The target is a Knr4/Smi1-like domain-containing protein from Eubacteriales, and the starting design is a 93-residue minibinder.

Target sequence: MEDVNAIHRIFKNLKYEMDNNGWVYQWHLGDEPIKVTHKFYPPVSSEEFQLFEKYFPNMKLPASYKAFLSCSNGMELFCGEEGSSLVSCTIYSLKEALNQKEVWNNTPILSDPEFTYHLPVLFLQDIGDITMDLQAVLEGREDYLCYPAPDTDRFNLPFNEWLERYIVCQGHEFWFFLNP

Starting sequence: MEEEFYKKAKERVKEKVEEKGIKNPEKFLIAVGMLLNLSYPYKEILDFLFAFGFTEEEVEELFEILEEIGLDKFFESENGEIYVKKKDKLYLD

A model of the two together, with the target as the first chain:
Amino acid sequence: MEDVNAIHRIFKNLKYEMDNNGWVYQWHLGDEPIKVTHKFYPPVSSEEFQLFEKYFPNMKLPASYKAFLSCSNGMELFCGEEGSSLVSCTIYSLKEALNQKEVWNNTPILSDPEFTYHLPVLFLQDIGDITMDLQAVLEGREDYLCYPAPDTDRFNLPFNEWLERYIVCQGHEFWFFLNP
Amino acid sequence: MEEEFYKKAKERVKEKVEEKGIKNPEKFLIAVGMLLNLSYPYKEILDFLFAFGFTEEEVEELFEILEEIGLDKFFESENGEIYVKKKDKLYLD
């Protein structure tokens, strides 16, 4: 399946989920459904891609991530009602991702040489940044998405598949269903 | 309107899951929520359920629950594929 088609299906499903007022009713054990929504942004500019190329010369972004940014430069997924601090997932704009990389570079634990070519691309509330290992991307590997764990955990899913599963699972940590 | 439907549906699913003594009730609750919100072909819905750790027996039990509480009537078939559509006609007695 083409990366553009996969991204278009993700956006179609997000729209299908939302009611006429933009709400989604997220289920979980023991509580009433939580009323949440999603926030979208304009497409990425060429200027932001140029910032990426300057910051990471000779690296490239996965096609599905570029396709996503071309539809929405960042996103907030499963956000609570007005006044709530709930934002289950923030997908950074490309510029925000590069700014977050600077935070990593200035944080002793996150500036280890192992992370030199890791780009933080999204933030999961109460979990942390998910990064792309750009060296793995350059090598044509599909296991470039990294969980911020004490050790070398990887999702073994490309960006479009990870995102689709996350959305289909309504912002639940789908990887824990398989590994109780 | 849709908010009330989802509240009633979740309540019925939770009651049925408890009645049947299902060992992982949260997994089943989340799965029904997925099914009610997806616009995917039935085969791909099955692939997602298996990818999320459902067994064939658990999938059968999930669809039995949907039938028993009356949610199965919201599934539609189009071009040989089955999926759930959100319409202004979502309601439970």
């Amino acid at each position: 399946m083409e990366d553009v088609n996969a991204i278009h299906r993700i956006f179609k499903n997000l729209k299908y989920e939302m009611d006429n007022n933009g709400w989604v009713y997220q289920w979980h054990l023991g509580d009433e459904p939580i009323k949440v929504t999603h926030k979208f942004y304009p497409p990425v500019s060429s200027e932001e891609f140029q910032l990426f190329e300057k910051y990471f010369p000779n690296m490239k972004l996965p096609a599905s991530y570029k396709a996503f940014l071309s539809c929405s430069n960042g996103m907030e997924l499963f956000c609570g009602e007005e006044g709530s601090s709930l934002v289950s997932c923030t997908i950074y704009s490309l510029k925000e991702a590069l700014n977050q990389k600077e935070v990593w570079n200035n944080t002793p634990i996150l500036s280890d040489p192992e992370f030199t070519y890791h780009l933080p691309v999204l933030f999961l509330q109460d979990i942390g940044d998910i990064t792309m290992d750009l060296q793995a991307v350059l090598e044509g590997r599909e296991d470039y998405l990294c969980y911020p764990a004490p050790d070398t955990d990887r999702f073994n899913l490309p960006f479009n598949e990870w995102l689709e599963r996350y959305i289909v699972c309504q912002g639940h940590e789908f990887w824990f269903f398989l590994n109780p | 309107m849709e908010e009330e439907f989802y509240k009633k549906a979740k309540e019925r699913v939770k009651e049925k899951v408890e009645e049947k003594g299902i060992k992982n009730p949260e997994k089943f609750l989340i799965a029904v929520g997925m099914l009610l919100n997806l616009s995917y072909p039935y085969k791909e819905i099955l692939d997602f359920l298996f990818a999320f750790g459902f067994t064939e027996e658990e999938v059968e039990e999930l669809f039995e629950i949907l039938e028993e509480i009356g949610l199965d009537k919201f599934f539609e078939s189009e071009n040989g594929e089955i999926y759930v559509k959100k319409k202004d006609k979502l309601y439970l007695d």

The binder's first two helices close around the target's Trp27 loop, while its Tyr40, Phe48 and Phe52 rest against the target helix carrying Glu164 and Val168. Salt bridges dot the edges. All structures and outcomes here are computed, so experiments might disagree.

Each step makes replacements in the incumbent, the best binder so far.

## Step 1: Helices 1 to 3

Problem: Do Glu3Ile, Lys7Asn, Leu36His and Phe48Asp hurt or help binding?

Solution: They are predicted to hurt badly, leaving no reliable pose. The original residues form salt bridges with the target's Lys35 and Glu32 and pack against its Trp27, Glu164 and Val168. An aspartate beside that glutamate seems unfavorable, though any of the four could be responsible.

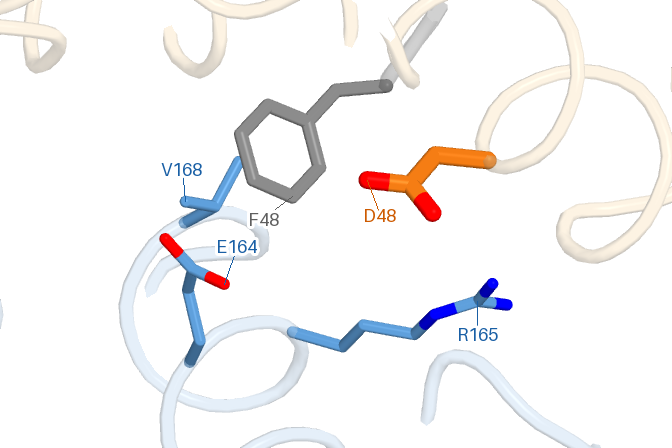
Phe48Asp near the target's Glu164 and Val168, with the old side chain gray, the new orange and target residues blue. The close-ups each come from a single predicted structure, whose polar contacts are dashed; the description keeps to bonds found in a majority of the models.

## Step 2: Along helix 2

Problem: Would Glu26Lys, Val32Ile, Gly33Lys and Ser39Val make the binder better?

Solution: Probably not; it looks far worse, and the model cannot place it confidently. Glu26, Val32 and Ser39 originally touch the target's Leu29, Trp27 and Tyr16, respectively. Added bulk or the reversed charge may disturb that fit.

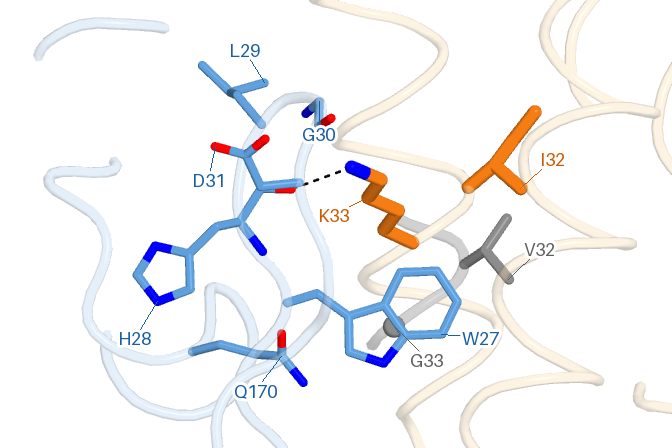
Gly33Lys and Val32Ile near the target's Trp27 and Gln170.

## Step 3: Positions 33 and 38

Problem: Can I order Gly33Lys with Leu38Asn without worrying about losing binding?

Solution: Yes, predicted binding improves. Where glycine only grazes the target, Lys33 lies against its Trp27 and hydrogen-bonds to its Gln170 and Tyr25 backbone. Lysine suits such a spot, with a greasy stem and a polar tip. Asn38 leaves the target's Val168, and neighboring Ser39 gains a backbone hydrogen bond to the target's Asn13. The pair shares the credit and enters the incumbent, suggesting that Lys33 alone does not explain step 2.

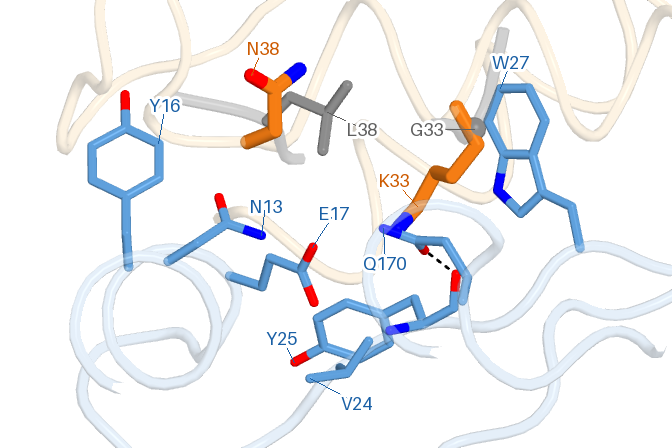
Gly33Lys and Leu38Asn with the target's Asn13, Tyr25, Trp27 and Gln170.

## Step 4: Positions 3 and 54

Problem: What is the net effect of Glu3Phe and Phe54Leu?

Solution: A large predicted loss, with no dependable pose. Glu3 rests on the target's Tyr25, near its Lys35, where an acid plausibly fits better than a ring. Phe54 has no stable target contact, so its replacement might act through the binder's fold.

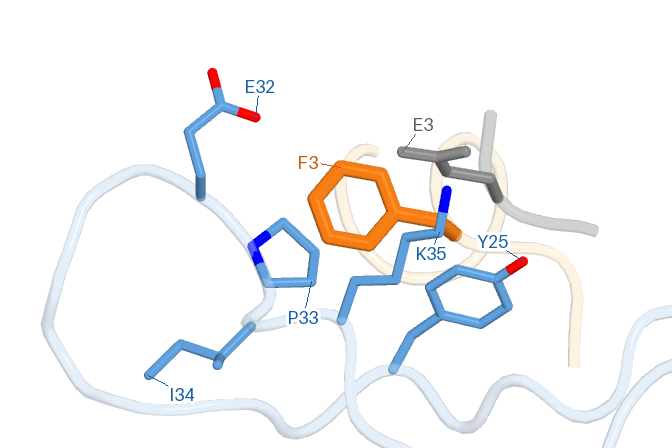
Glu3Phe, overlaid on the earlier pose, near the target's Tyr25 and Lys35.

## Step 5: Positions 2, 32, 34 and 54

Problem: Are Glu2Asp, Val32Thr, Met34Ile and Phe54Trp harmful or helpful to the complex?

Solution: Very harmful, the model says, and placement becomes uncertain. In the incumbent, Val32 contacts the target's Trp27, and Met34 its Val168 and Cys169. Polar threonine and branched isoleucine may suit these nonpolar surfaces poorly, but neither is tested alone.

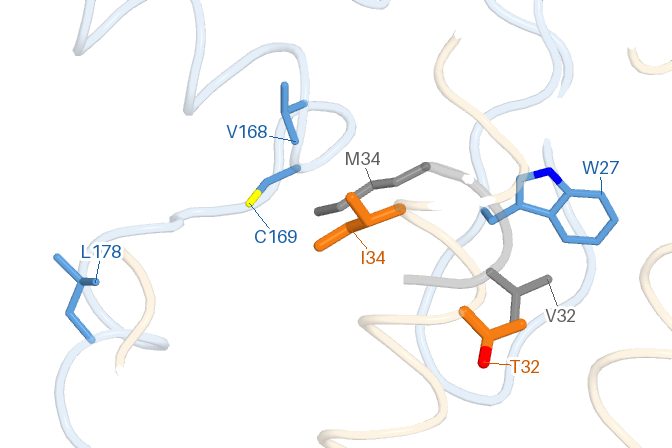
Met34Ile and Val32Thr near the target's Trp27, Val168 and Cys169.

## Step 6: Helix 1 and two loops

Problem: Would a variant with Glu2Asn, Ala9Phe, Asn37His and Lys85Phe outcompete the incumbent?

Solution: No, it would plausibly lose by a wide margin; no convincing pose emerges. Ala9 sits against the target's Trp27, perhaps leaving no room for phenylalanine. Asn37's hydrogen bond to the target's Glu17 backbone is also at risk.

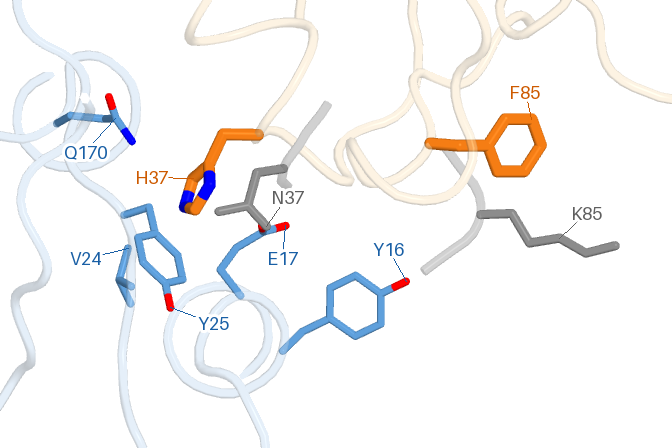
Asn37His and Lys85Phe near the target's Tyr16 and Glu17.

## Step 7: Positions 9, 29, 33 and 89

Problem: Do Ala9Val, Leu29Ile, Lys33Ser and Lys89Glu hurt or help?

Solution: Neither, by prediction, so the incumbent stays. Val9, Ile29 and Ser33 all keep contact with the target's Trp27. Lysine's hydrogen bonds vanish, but the binder's Asn37 now bonds to the target's Tyr25 and Gln170, possibly compensating.

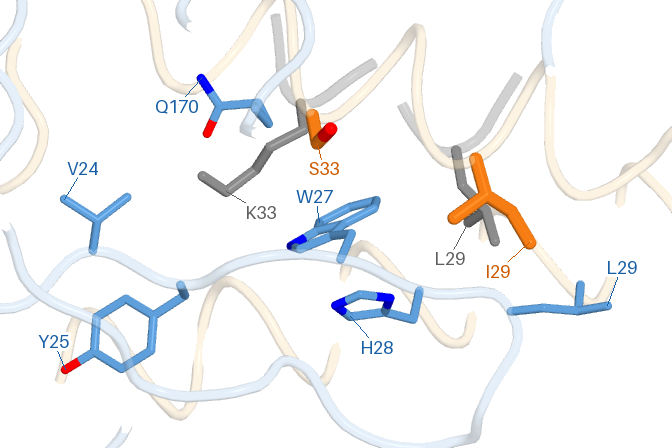
Lys33Ser and Leu29Ile near the target's Tyr25, Trp27 and Gln170.

## Step 8: Positions 2 and 86

Problem: Would Glu2Gly and Lys86Arg make the binder better?

Solution: Probably not; it looks much worse. Lys86 hydrogen-bonds to the target's backbone at Tyr16 and Met18, whereas arginine finds no lasting partner despite its matching charge. Helix 1 also sheds packing against the target's Tyr25, Trp27 and Pro33, perhaps because glycine loosens it.

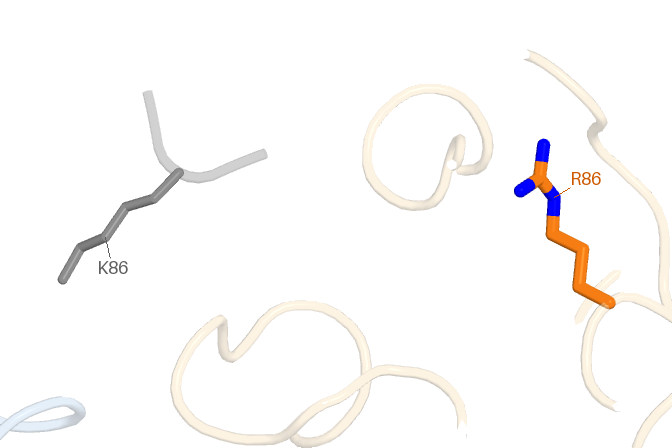
Lys86Arg, with the old binder overlaid on the new pose and no target residue close enough to draw.

## Step 9: Positions 3 and 33

Problem: Can I order Glu3Leu with Lys33Pro without risking binding?

Solution: No, predicted binding drops sharply. Leu3 keeps contact with the target's Tyr25 and adds its Pro33. The binder's new proline still touches the target's Trp27 and Gln170, without lysine's hydrogen bonds. Serine is tolerated without them in step 7, so helix strain from proline, or the lost acid at position 3, seems a likelier cause.

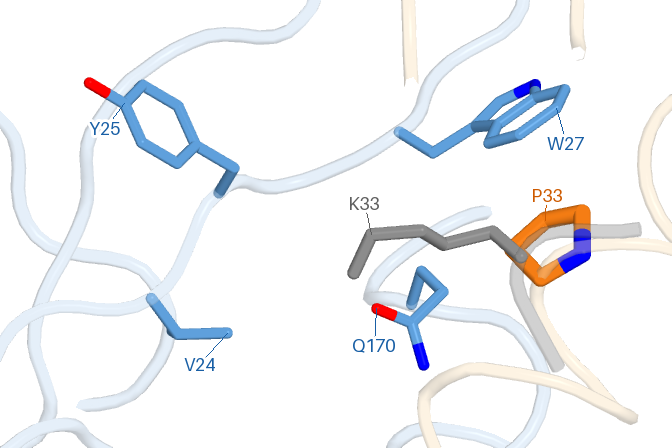
Lys33Pro beside the target's Tyr25, Trp27 and Gln170.

## Step 10: Positions 17, 42, 67 and 88

Problem: What is the net effect of Val17Leu, Tyr42Ile, Glu67Lys and Asp88Glu?

Solution: A net gain in predicted binding, and all four join the incumbent. None holds a target contact before or after, so the effect is presumably indirect. The binder's Leu36 regains the target's Trp27, while Asn38 and Ser39 form backbone hydrogen bonds to the target's Glu17.

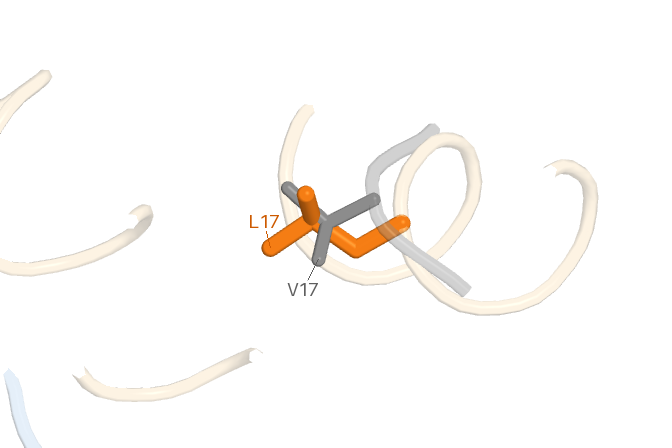
Val17Leu, with no target residue near enough to draw.

## Step 11: Positions 6, 34, 38 and 39

Problem: Are Tyr6Ala, Met34Glu, Asn38Asp and Ser39Ala harmful or helpful?

Solution: Severely harmful in the prediction, with no trustworthy pose. Alanine removes the ring that meets the target's Tyr25 and Trp27. The new acids replace residues touching the target's nonpolar Val168 and acidic Glu17, both unpromising neighbors for a negative charge.

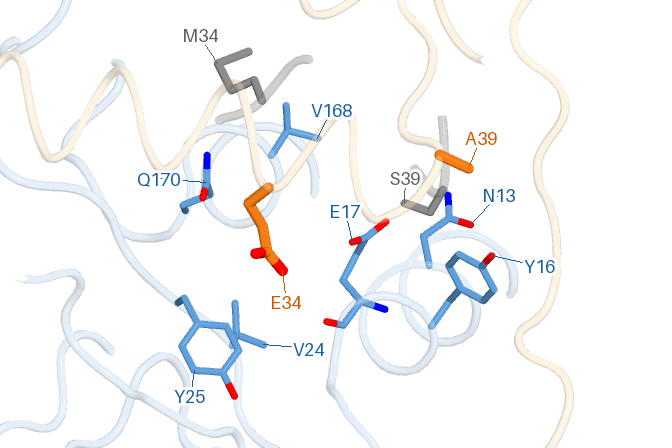
Ser39Ala and Met34Glu, overlaid on the earlier pose, near the target's Asn13, Glu17 and Val168.

## Step 12: Positions 6 and 43

Problem: Would the Tyr6Phe, Lys43Ser variant outcompete the incumbent?

Solution: Plausibly not; they look evenly matched, and the incumbent stays. Phe6 preserves the packing against the target's Tyr25 and Trp27, suggesting the hydroxyl is dispensable. Neither residue at position 43 engages the target.

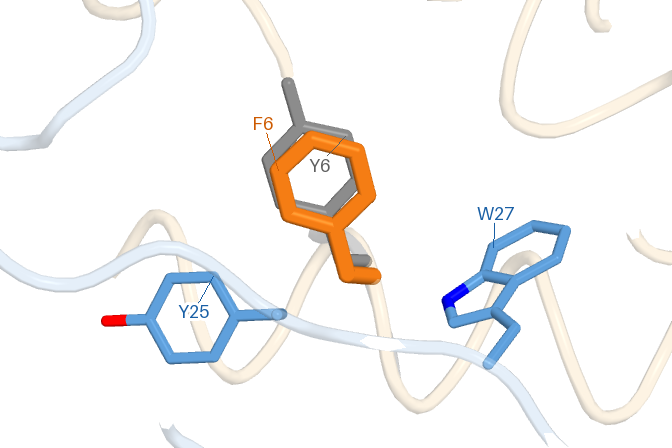
Tyr6Phe against the target's Tyr25 and Trp27.

## Step 13: Positions 29 and 39

Problem: Do Leu29Val and Ser39Gly hurt or help?

Solution: Neither, according to the model, so they are not kept. Val29 retains the target's Trp27 but loses the target's Leu29. Gly39 trades serine's contacts for a backbone hydrogen bond to the target's Asn13, so the serine side chain appears optional.

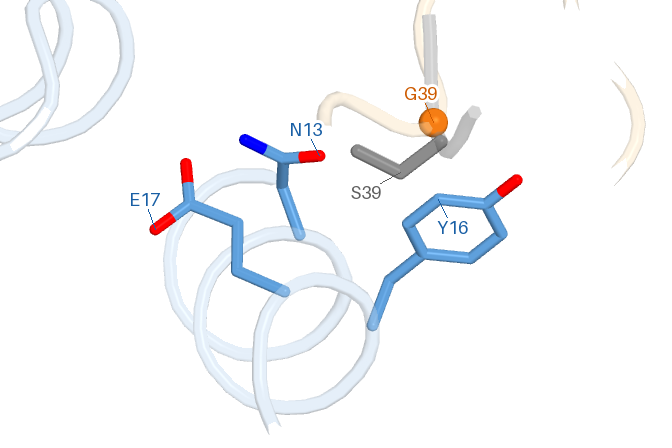
Ser39Gly near the target's Asn13, Tyr16 and Glu17.

## Step 14: Positions 38 and 44

Problem: Would Asn38Leu and Glu44Arg make the binder better?

Solution: Probably not; it looks worse. Leu38 returns to the target's Val168, and the loop's hydrogen bonds to the target's Glu17 disappear. Arg44 swaps a salt bridge with the target's Arg9 for bridges with its Glu161 and Glu164. The result fits a preference for Asn38, although the charge reversal could also be responsible.

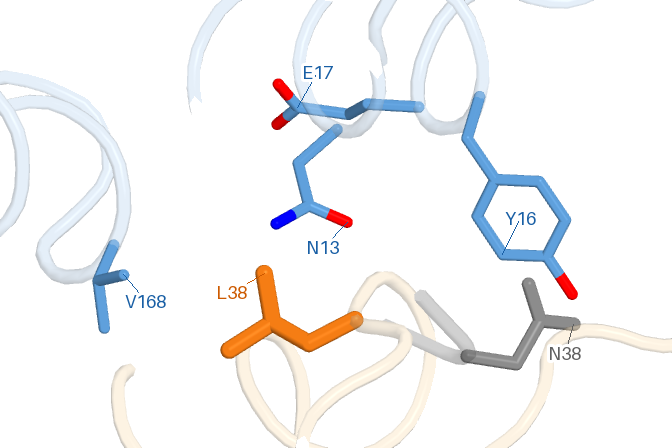
Asn38Leu near the target's Glu17 and Val168.

## Step 15: Positions 2 and 54

Problem: Can I order Glu2Gln with Phe54Met without worrying about binding?

Solution: Yes, predicted binding holds steady, and the incumbent remains. Gln2 removes a like-charge pairing with the target's Asp19 and touches its Tyr25 instead. Losing the salt bridge from the binder's Lys7 to the target's Glu32 may offset that relief. Met54 makes no persistent contact.

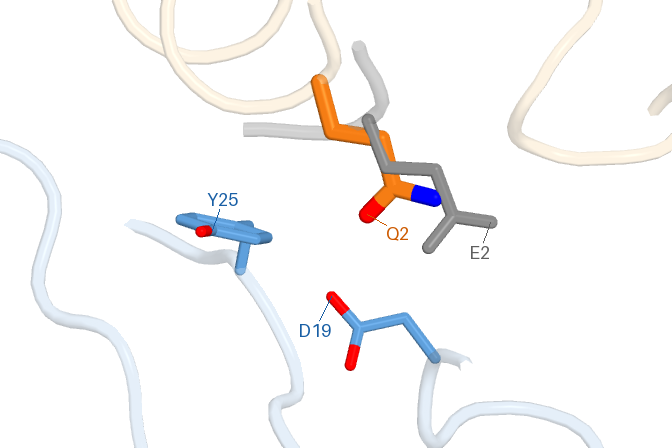
Glu2Gln near the target's Asp19 and Tyr25.

## What the target wants

The best design comes from step 10 and carries Val17Leu, Gly33Lys, Leu38Asn, Tyr42Ile, Glu67Lys and Asp88Glu. Its predicted binding is far better than the start's, with a confidently modelled interface.

Final sequence: MEEEFYKKAKERVKEKLEEKGIKNPEKFLIAVKMLLNNSYPIKEILDFLFAFGFTEEEVEELFEILKEIGLDKFFESENGEIYVKKKEKLYLD

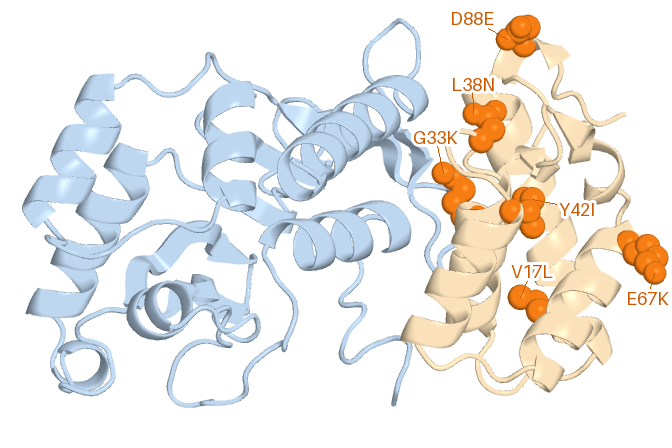
The final complex, target pale blue and binder pale orange, with changed side chains as orange spheres.

The predictions favor enclosing the target's Trp27 with an aromatic ring at binder position 6 and aliphatic side chains at 9, 29, 32 and 36. Lysine suits position 33, though serine is tolerated in combination. The best design covers the target's Val168 region with Met34, Tyr40, Phe48 and Phe52.

The binder's loop at 37 to 39 appears to favor small or polar residues that hydrogen-bond near the target's Asn13 and Glu17. Glu3, Glu44 and Lys86 look worth keeping, and positions outside the interface can matter too.

The predictions discourage acids facing the target's Val168 or Glu17, a bulky ring at position 9, and proline or glycine newly placed in the contact helices. Every replacement comes with others, so these preferences remain inferences.